# A minibinder against a helical site on a DUF3800 protein

This site on a DUF3800 domain-containing protein from Actinomycetes posed a problem of mixed chemistry. Its helices presented nonpolar side chains among lysines, arginines and glutamates, so a binder had to cover greasy surface without stranding charges away from water. None of these binders was made or assayed, and all structures and effects on binding are predictions.

Target sequence: MRIVYADESAHLNLLYVIGALVADDDAVGHLQSSLDRIGQIVAHEVEGFDPTTEFHAYDMFHGERAWDSVPVGLRVKASVLTAKAIARSGATFILRGLDMPRLEQRYRYPFPPHELAFAQALETADEHLARLGERAIVVADEHHTAEDGRRRFRRMRADTLAGYSGRRITNLVDTVYFGPSHHSRLLQAADVATYFMCRRHWKPIREEDARARPHIAKIVNLIWSCTARDYVWPNS

Starting minibinder, 76 residues: SLEEKSKELKKLLDSGDESPETVKRISKLMFQIIADRMYNDIPDDEDFEDLYDRVYEILKKNDPKTAEIIKKVNGR

Predicted structure:
Amino acid sequence: MRIVYADESAHLNLLYVIGALVADDDAVGHLQSSLDRIGQIVAHEVEGFDPTTEFHAYDMFHGERAWDSVPVGLRVKASVLTAKAIARSGATFILRGLDMPRLEQRYRYPFPPHELAFAQALETADEHLARLGERAIVVADEHHTAEDGRRRFRRMRADTLAGYSGRRITNLVDTVYFGPSHHSRLLQAADVATYFMCRRHWKPIREEDARARPHIAKIVNLIWSCTARDYVWPNS
Amino acid sequence: SLEEKSKELKKLLDSGDESPETVKRISKLMFQIIADRMYNDIPDDEDFEDLYDRVYEILKKNDPKTAEIIKKVNGR
Repeated sequence: MRIVYADESAHLNLLYVIGALVADDDAVGHLQSSLDRIGQIVAHEVEGFDPTTEFHAYDMFHGERAWDSVPVGLRVKASVLTAKAIARSGATFILRGLDMPRLEQRYRYPFPPHELAFAQALETADEHLARLGERAIVVADEHHTAEDGRRRFRRMRADTLAGYSGRRITNLVDTVYFGPSHHSRLLQAADVATYFMCRRHWKPIREEDARARPHIAKIVNLIWSCTARDYVWPNS
Repeated sequence: SLEEKSKELKKLLDSGDESPETVKRISKLMFQIIADRMYNDIPDDEDFEDLYDRVYEILKKNDPKTAEIIKKVNGR
């Protein structure tokens, strides 16, 4: 049995994605210990930094909130080390997303983006688990639509889902559990993977700081090495 | 650089100075060296193991809380 750790990311009103990190018990243990070690490294170098500080990719990359006191070089190092931990954990990453302009051109009244993207990500994760002959529970970051997400998941298990494949969920079991990411190194790892793989779908990096570009590429390449699916719909 | 940090650490260790200020500098350098080795995928070798062992003994004697932390960070 595995656990699917899900997180969301967005880029303006242009792109909305759900990332799913599929982990067995070895991957869970590896990521817990690895992110804890990175937290200790940062805390030892930066006076007053709490080693249990949440890894939140936006804050790490931009130097926000708890990461404001951390020099950019160390934030980059922490982000790259996190990406290495993900890539070497044995976990599998899945990204599903929505091109919002194309979706709005195709449909006058589309499903709510978060529900549609979440359903597509769960279908893709379920297909991956079926190929492995494994079952999993889903753990997602707390979200104001958590109850709607649980109802949608139950329907997807009961009936053929209108959407991506029209297939019923068979290997994702029970319900979707929601929890606070600040207590879970696995949800934090999912956050980092989802954020940077979402950036992979941004426009070509012509507005990006040239000094940041090689580091982002390194992080993306690491997460890509353990990515089974990365697909933004519609493609036209 | 990793080479510069390693050179400075070895000088501090060779000095035999175990004042609180020197122990703090030794500790900081060792954590930075561990992080740089992880970042560059540098496998442990005899030179690193010797530096780590010397640092660990000093920390165990002078700053046992940090000794416990560095042990976990180095995968011990």

## Helices 2 and 4 across the target face

The starting design was the first running best. On binder helix 2, F31, A35 and M38 gathered around target I41, while Y39 lay against target K77 and V80. Binder D36 paired with target K77, and the loop residue D41 with target K84 and R88. Helix 4 contributed I69 and V73 near target Q40. All mutations below were in the binder.

Step 1, F31W/K72L, was computed to be strongly unfavorable. F31 had rested on target I41 and H44. The larger indole kept both, reached R37 and Q40, and hydrogen-bonded to H44, but binder M38 lost its packing on I41 and its backbone hydrogen bond to target K84. L72 gave up a faint contact with R37. Tryptophan may have gained its contacts by displacing the rest of helix 2.

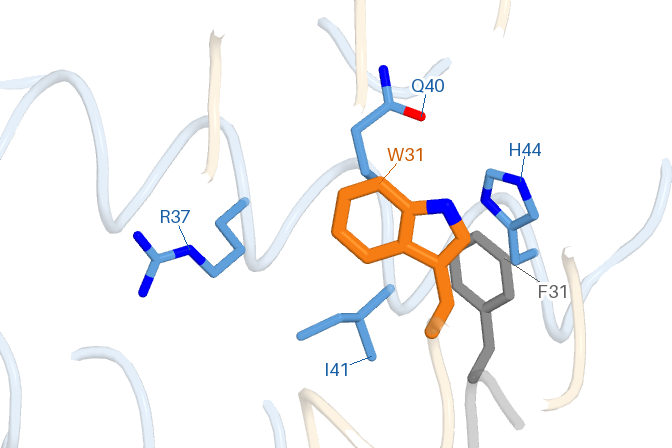
F31W, with the old side chain in gray, the new one in orange, and target R37, Q40, I41 and H44 in blue. These views use one predicted model apiece and draw its polar contacts as dashes; a bond that most other predictions lack is treated as absent in the text.

Step 2, Q32N/A35P/D36Q/Y39E, was predicted to diminish binding greatly, and no reliable complex emerged. The original residues had engaged target E45, I41, K77, V80 and K84. Proline could have distorted helix 2, while glutamine removed the charge that had paired with K77 and glutamate replaced the ring over V80.

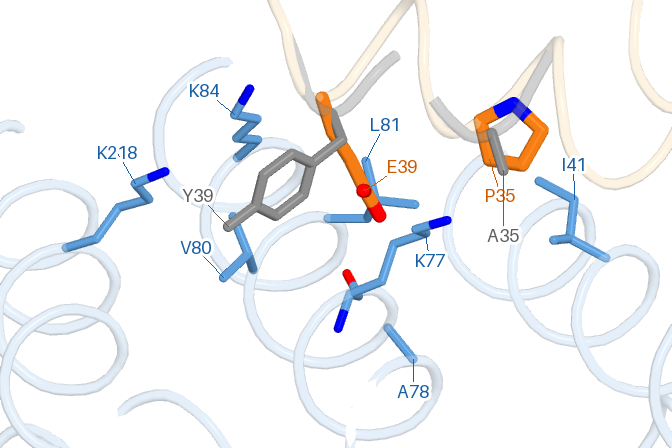
Y39E and A35P laid onto the earlier pose, with target I41, K77, V80, L81 and K84.

In step 3, S27L/Q32N/M38D/V73W was computed to be highly unfavorable. L27 traded a hydrogen bond to target H44 for packing, and N32 still bonded to target E45. D38 left target I41 and formed a salt bridge with R88, which binder D41 lost. W73 lay only against target R37, having left Q40 and I41. The variant apparently uncovered nonpolar surface and merely relocated an ion pair.

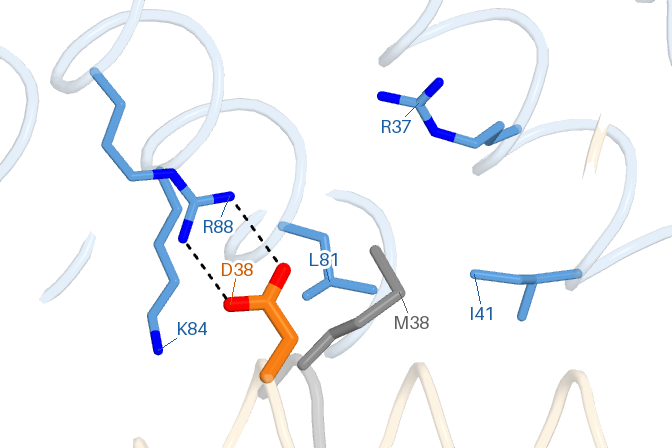
M38D beside target R37, I41, L81, K84 and R88.

Step 4 tried A35D/M38K, which was predicted to diminish binding sharply. The binder could no longer be placed with confidence. Both original side chains had covered target I41, and M38 also L81, so the likely cost was stripping water from charged groups against hydrocarbon.

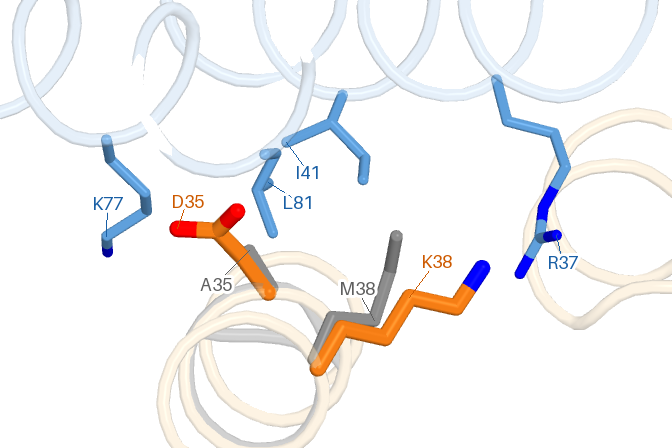
M38K and A35D superimposed on the earlier pose, near target R37, I41, K77 and L81.

F31L/N40L/K72Q/V73I, in step 5, was computed to be very unfavorable. L31 kept target H44 but lost I41, and binder S27 stopped hydrogen-bonding to H44. I73 retained packing on target Q40 and I41 without valine's backbone bond to R37. Binder positions 40 and 72 stayed marginal. The losses suggested that shape mattered here as well as hydrophobicity.

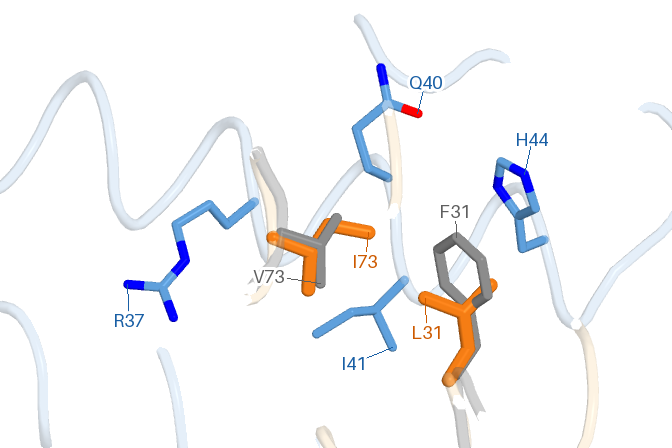
V73I and F31L with target R37, Q40, I41 and H44.

## The surface around target I41 and K77

Step 6, A35L/T66I/I69M/V73N, was predicted to diminish binding severely and gave no trustworthy pose. A35 had set just a methyl group against target I41, and leucine may not have fitted there. Helix 4 changed at the same time, with a polar amide replacing the valine on target Q40 and I41, so the blame could not be assigned.

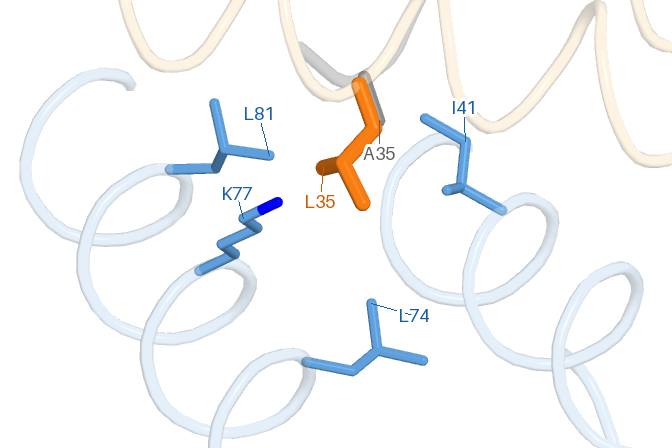
A35L among target I41, L74, K77 and L81.

For step 7, A35L/M38L/Y39E/T66L, the computed effect was strongly unfavorable, and the binding mode was uncertain. T66 had only grazed target H44, whereas the other original residues had covered I41, K77, V80 and L81. Crowding at binder position 35 and loss of the tyrosine ring were both plausible causes.

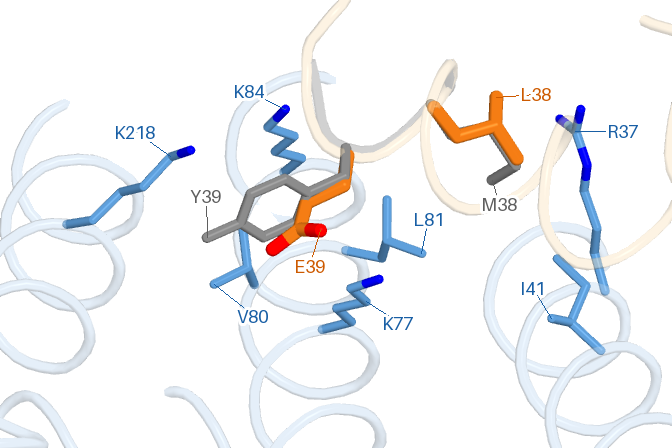
Y39E and M38L with target I41, K77, V80, L81 and K84.

Step 8 introduced S27P/A35E/Y39F/V73S and was predicted to diminish binding by a wide margin. No dependable structure resulted. Phenylalanine preserved the ring that had lain on target K77 and V80, but it came with a proline inside a helix and with an acid and a serine where nonpolar groups had met target I41. The value of the tyrosine hydroxyl therefore remained unknown.

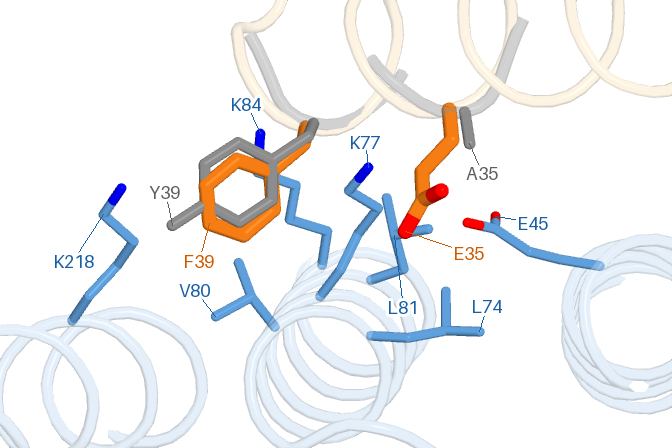
Y39F and A35E placed on the earlier pose, with target E45, K77, V80, L81 and K84.

Y39E/V73E, step 9, was computed to be deeply unfavorable, leaving the binder without a well-defined position. Acids might have seemed suited to target K77, K84 and R37. However, Y39 and V73 had made their hydrogen bonds through the backbone and used their side chains for packing, a job glutamate probably did poorly.

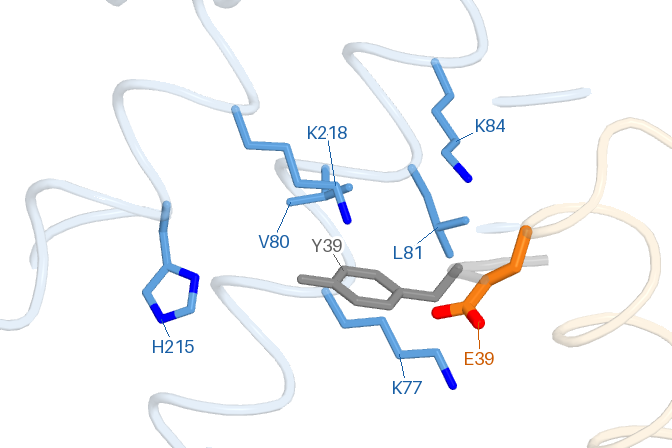
Y39E near target K77, V80, L81, K84 and K218.

Step 10, F31D/Y39E, was predicted to diminish binding markedly, with no credible docked arrangement. The ring on target I41 and H44 and the ring on K77 and V80 both became carboxylates, which presumably deprived helix 2 of much of its nonpolar contact.

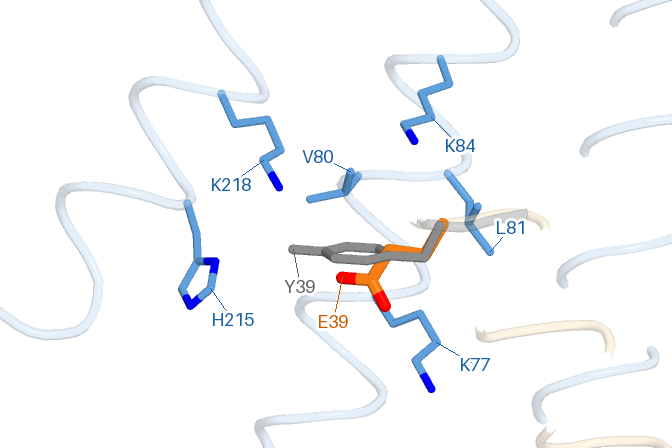
Y39E overlaid on the earlier pose, with target K77, V80, L81 and K84.

In step 11, S27P/A35K was computed to be heavily unfavorable, and the complex could not be modelled reliably. Proline removed the hydroxyl that had bonded to target H44 and may have strained helix 2. Lysine put a long, charged chain where alanine had met target I41, near the positive K77.

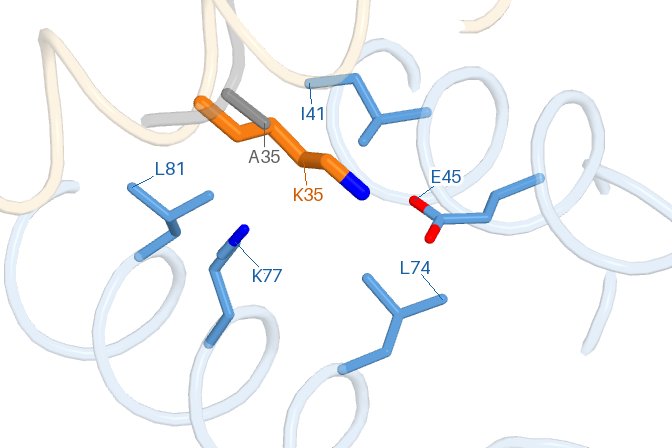
A35K laid onto the earlier pose, among target I41, E45, L74, K77 and L81.

Step 12, K28R/A35G/E57D/G75N, was predicted to boost binding and replaced the starting design as the running best. Where alanine had pressed on target I41, G35 only brushed I41, K77 and L81. R28 remained at the fringe, and D57 and N75 had no lasting target contact. Elsewhere, binder I69 gained packing on target H44, binder S27 lost its bond to H44, and binder K5 no longer sat near the like-charged K77. Removing the methyl may have let the helices settle differently, although no mutation was tested alone.

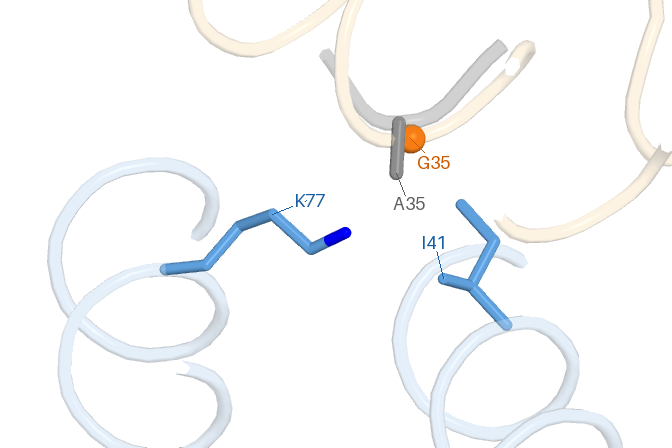
A35G beside target I41 and K77.

## The rim near target H44 and E45, and outlying positions

Built on that design, step 13, S27V/K72G, was computed to be strongly unfavorable and was not kept. No convincing pose was found. The old contacts did not explain this, since S27 had only skimmed target H44 and K72 had no steady partner. Glycine and β-branched valine both suit helices imperfectly, so the binder's fold may have suffered.

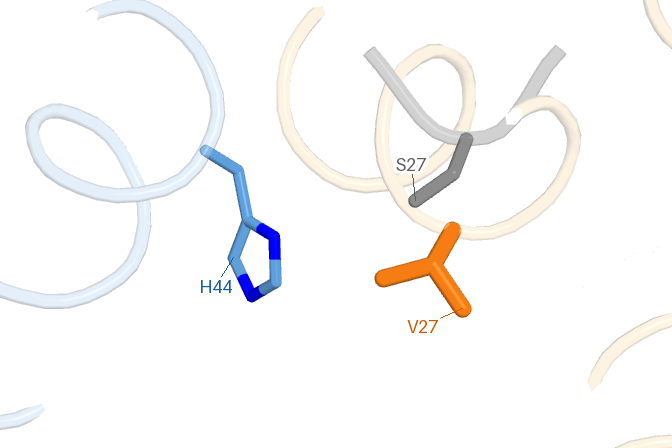
S27V next to target H44.

E3K/Q32A, in step 14, was computed to be favorable, and both mutations were carried forward. By then Q32 lay against target E45 without its original hydrogen bond, and alanine kept that packing. K3 stayed off the target, while binder K5 returned to the vicinity of target K77. Alanine may have supplied the contact with less flexibility and a stronger helical preference, though E3K could have contributed.

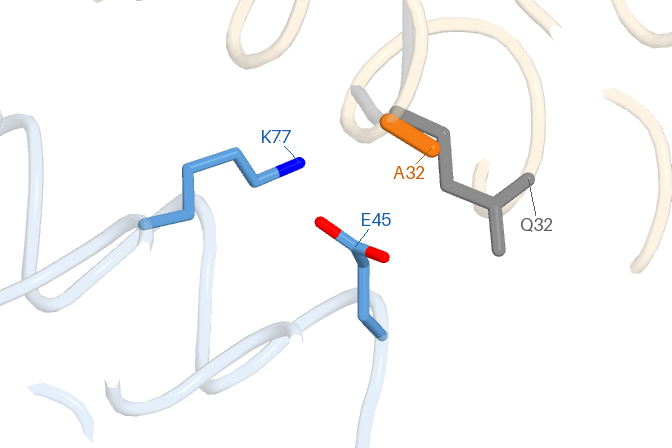
Q32A with target E45 and K77.

Step 15, R25E/I70V, was predicted to boost binding and became the running best. Neither position touched the target steadily before or after, so the contacts offered no explanation. A change in the binder's charge distribution or internal packing was possible.

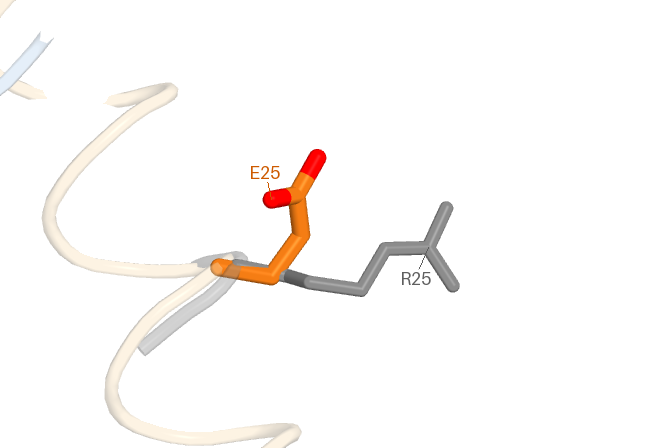
R25E, with no target residue close enough to be drawn.

## The whole interface

The best design overall combined E3K/R25E/K28R/Q32A/A35G/E57D/I70V/G75N and was computed to be far more favorable than the start.

Final sequence: SLKEKSKELKKLLDSGDESPETVKEISRLMFAIIGDRMYNDIPDDEDFEDLYDRVYDILKKNDPKTAEIVKKVNNR

Its confidently modelled interface retained the contacts of binder F31, D36, M38, Y39, D41 and V73. At the edges, binder K24 formed a salt bridge with target E47, R28 lay on target E45, and R76 lay on target R37.

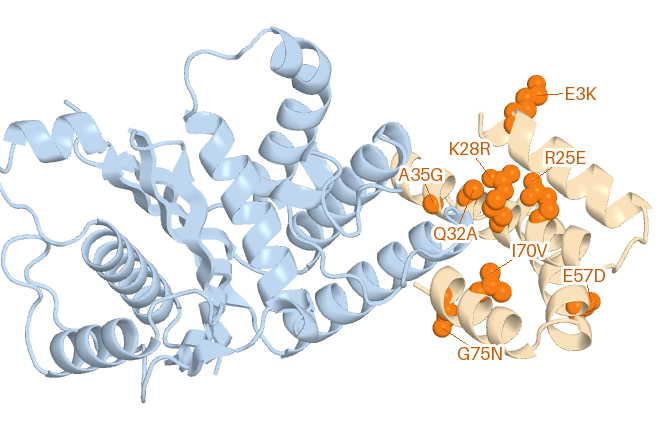
The final complex, with the target in pale blue, the binder in pale orange, and side chains that differ from the start as orange spheres.

The predictions favored a closely fitted nonpolar center: phenylalanine at binder position 31, methionine at 38 and valine at 73 around target I41, with binder Y39 on target K77 and V80 and binder I69 on target Q40 and H44. They also favored designs with small residues on helix 2, glycine at 35 and alanine at 32, and with aspartates retained at 36 and 41 to meet target K77, K84 and R88.

Because mutations always came in groups, each positional preference remained an inference. With that limit, the predictions favored avoiding anything larger than alanine at binder position 35, proline in helix 2, changes of size at 31 and 73, and charges in place of the packing side chains at 31, 38, 39 and 73, even with an opposite target charge nearby.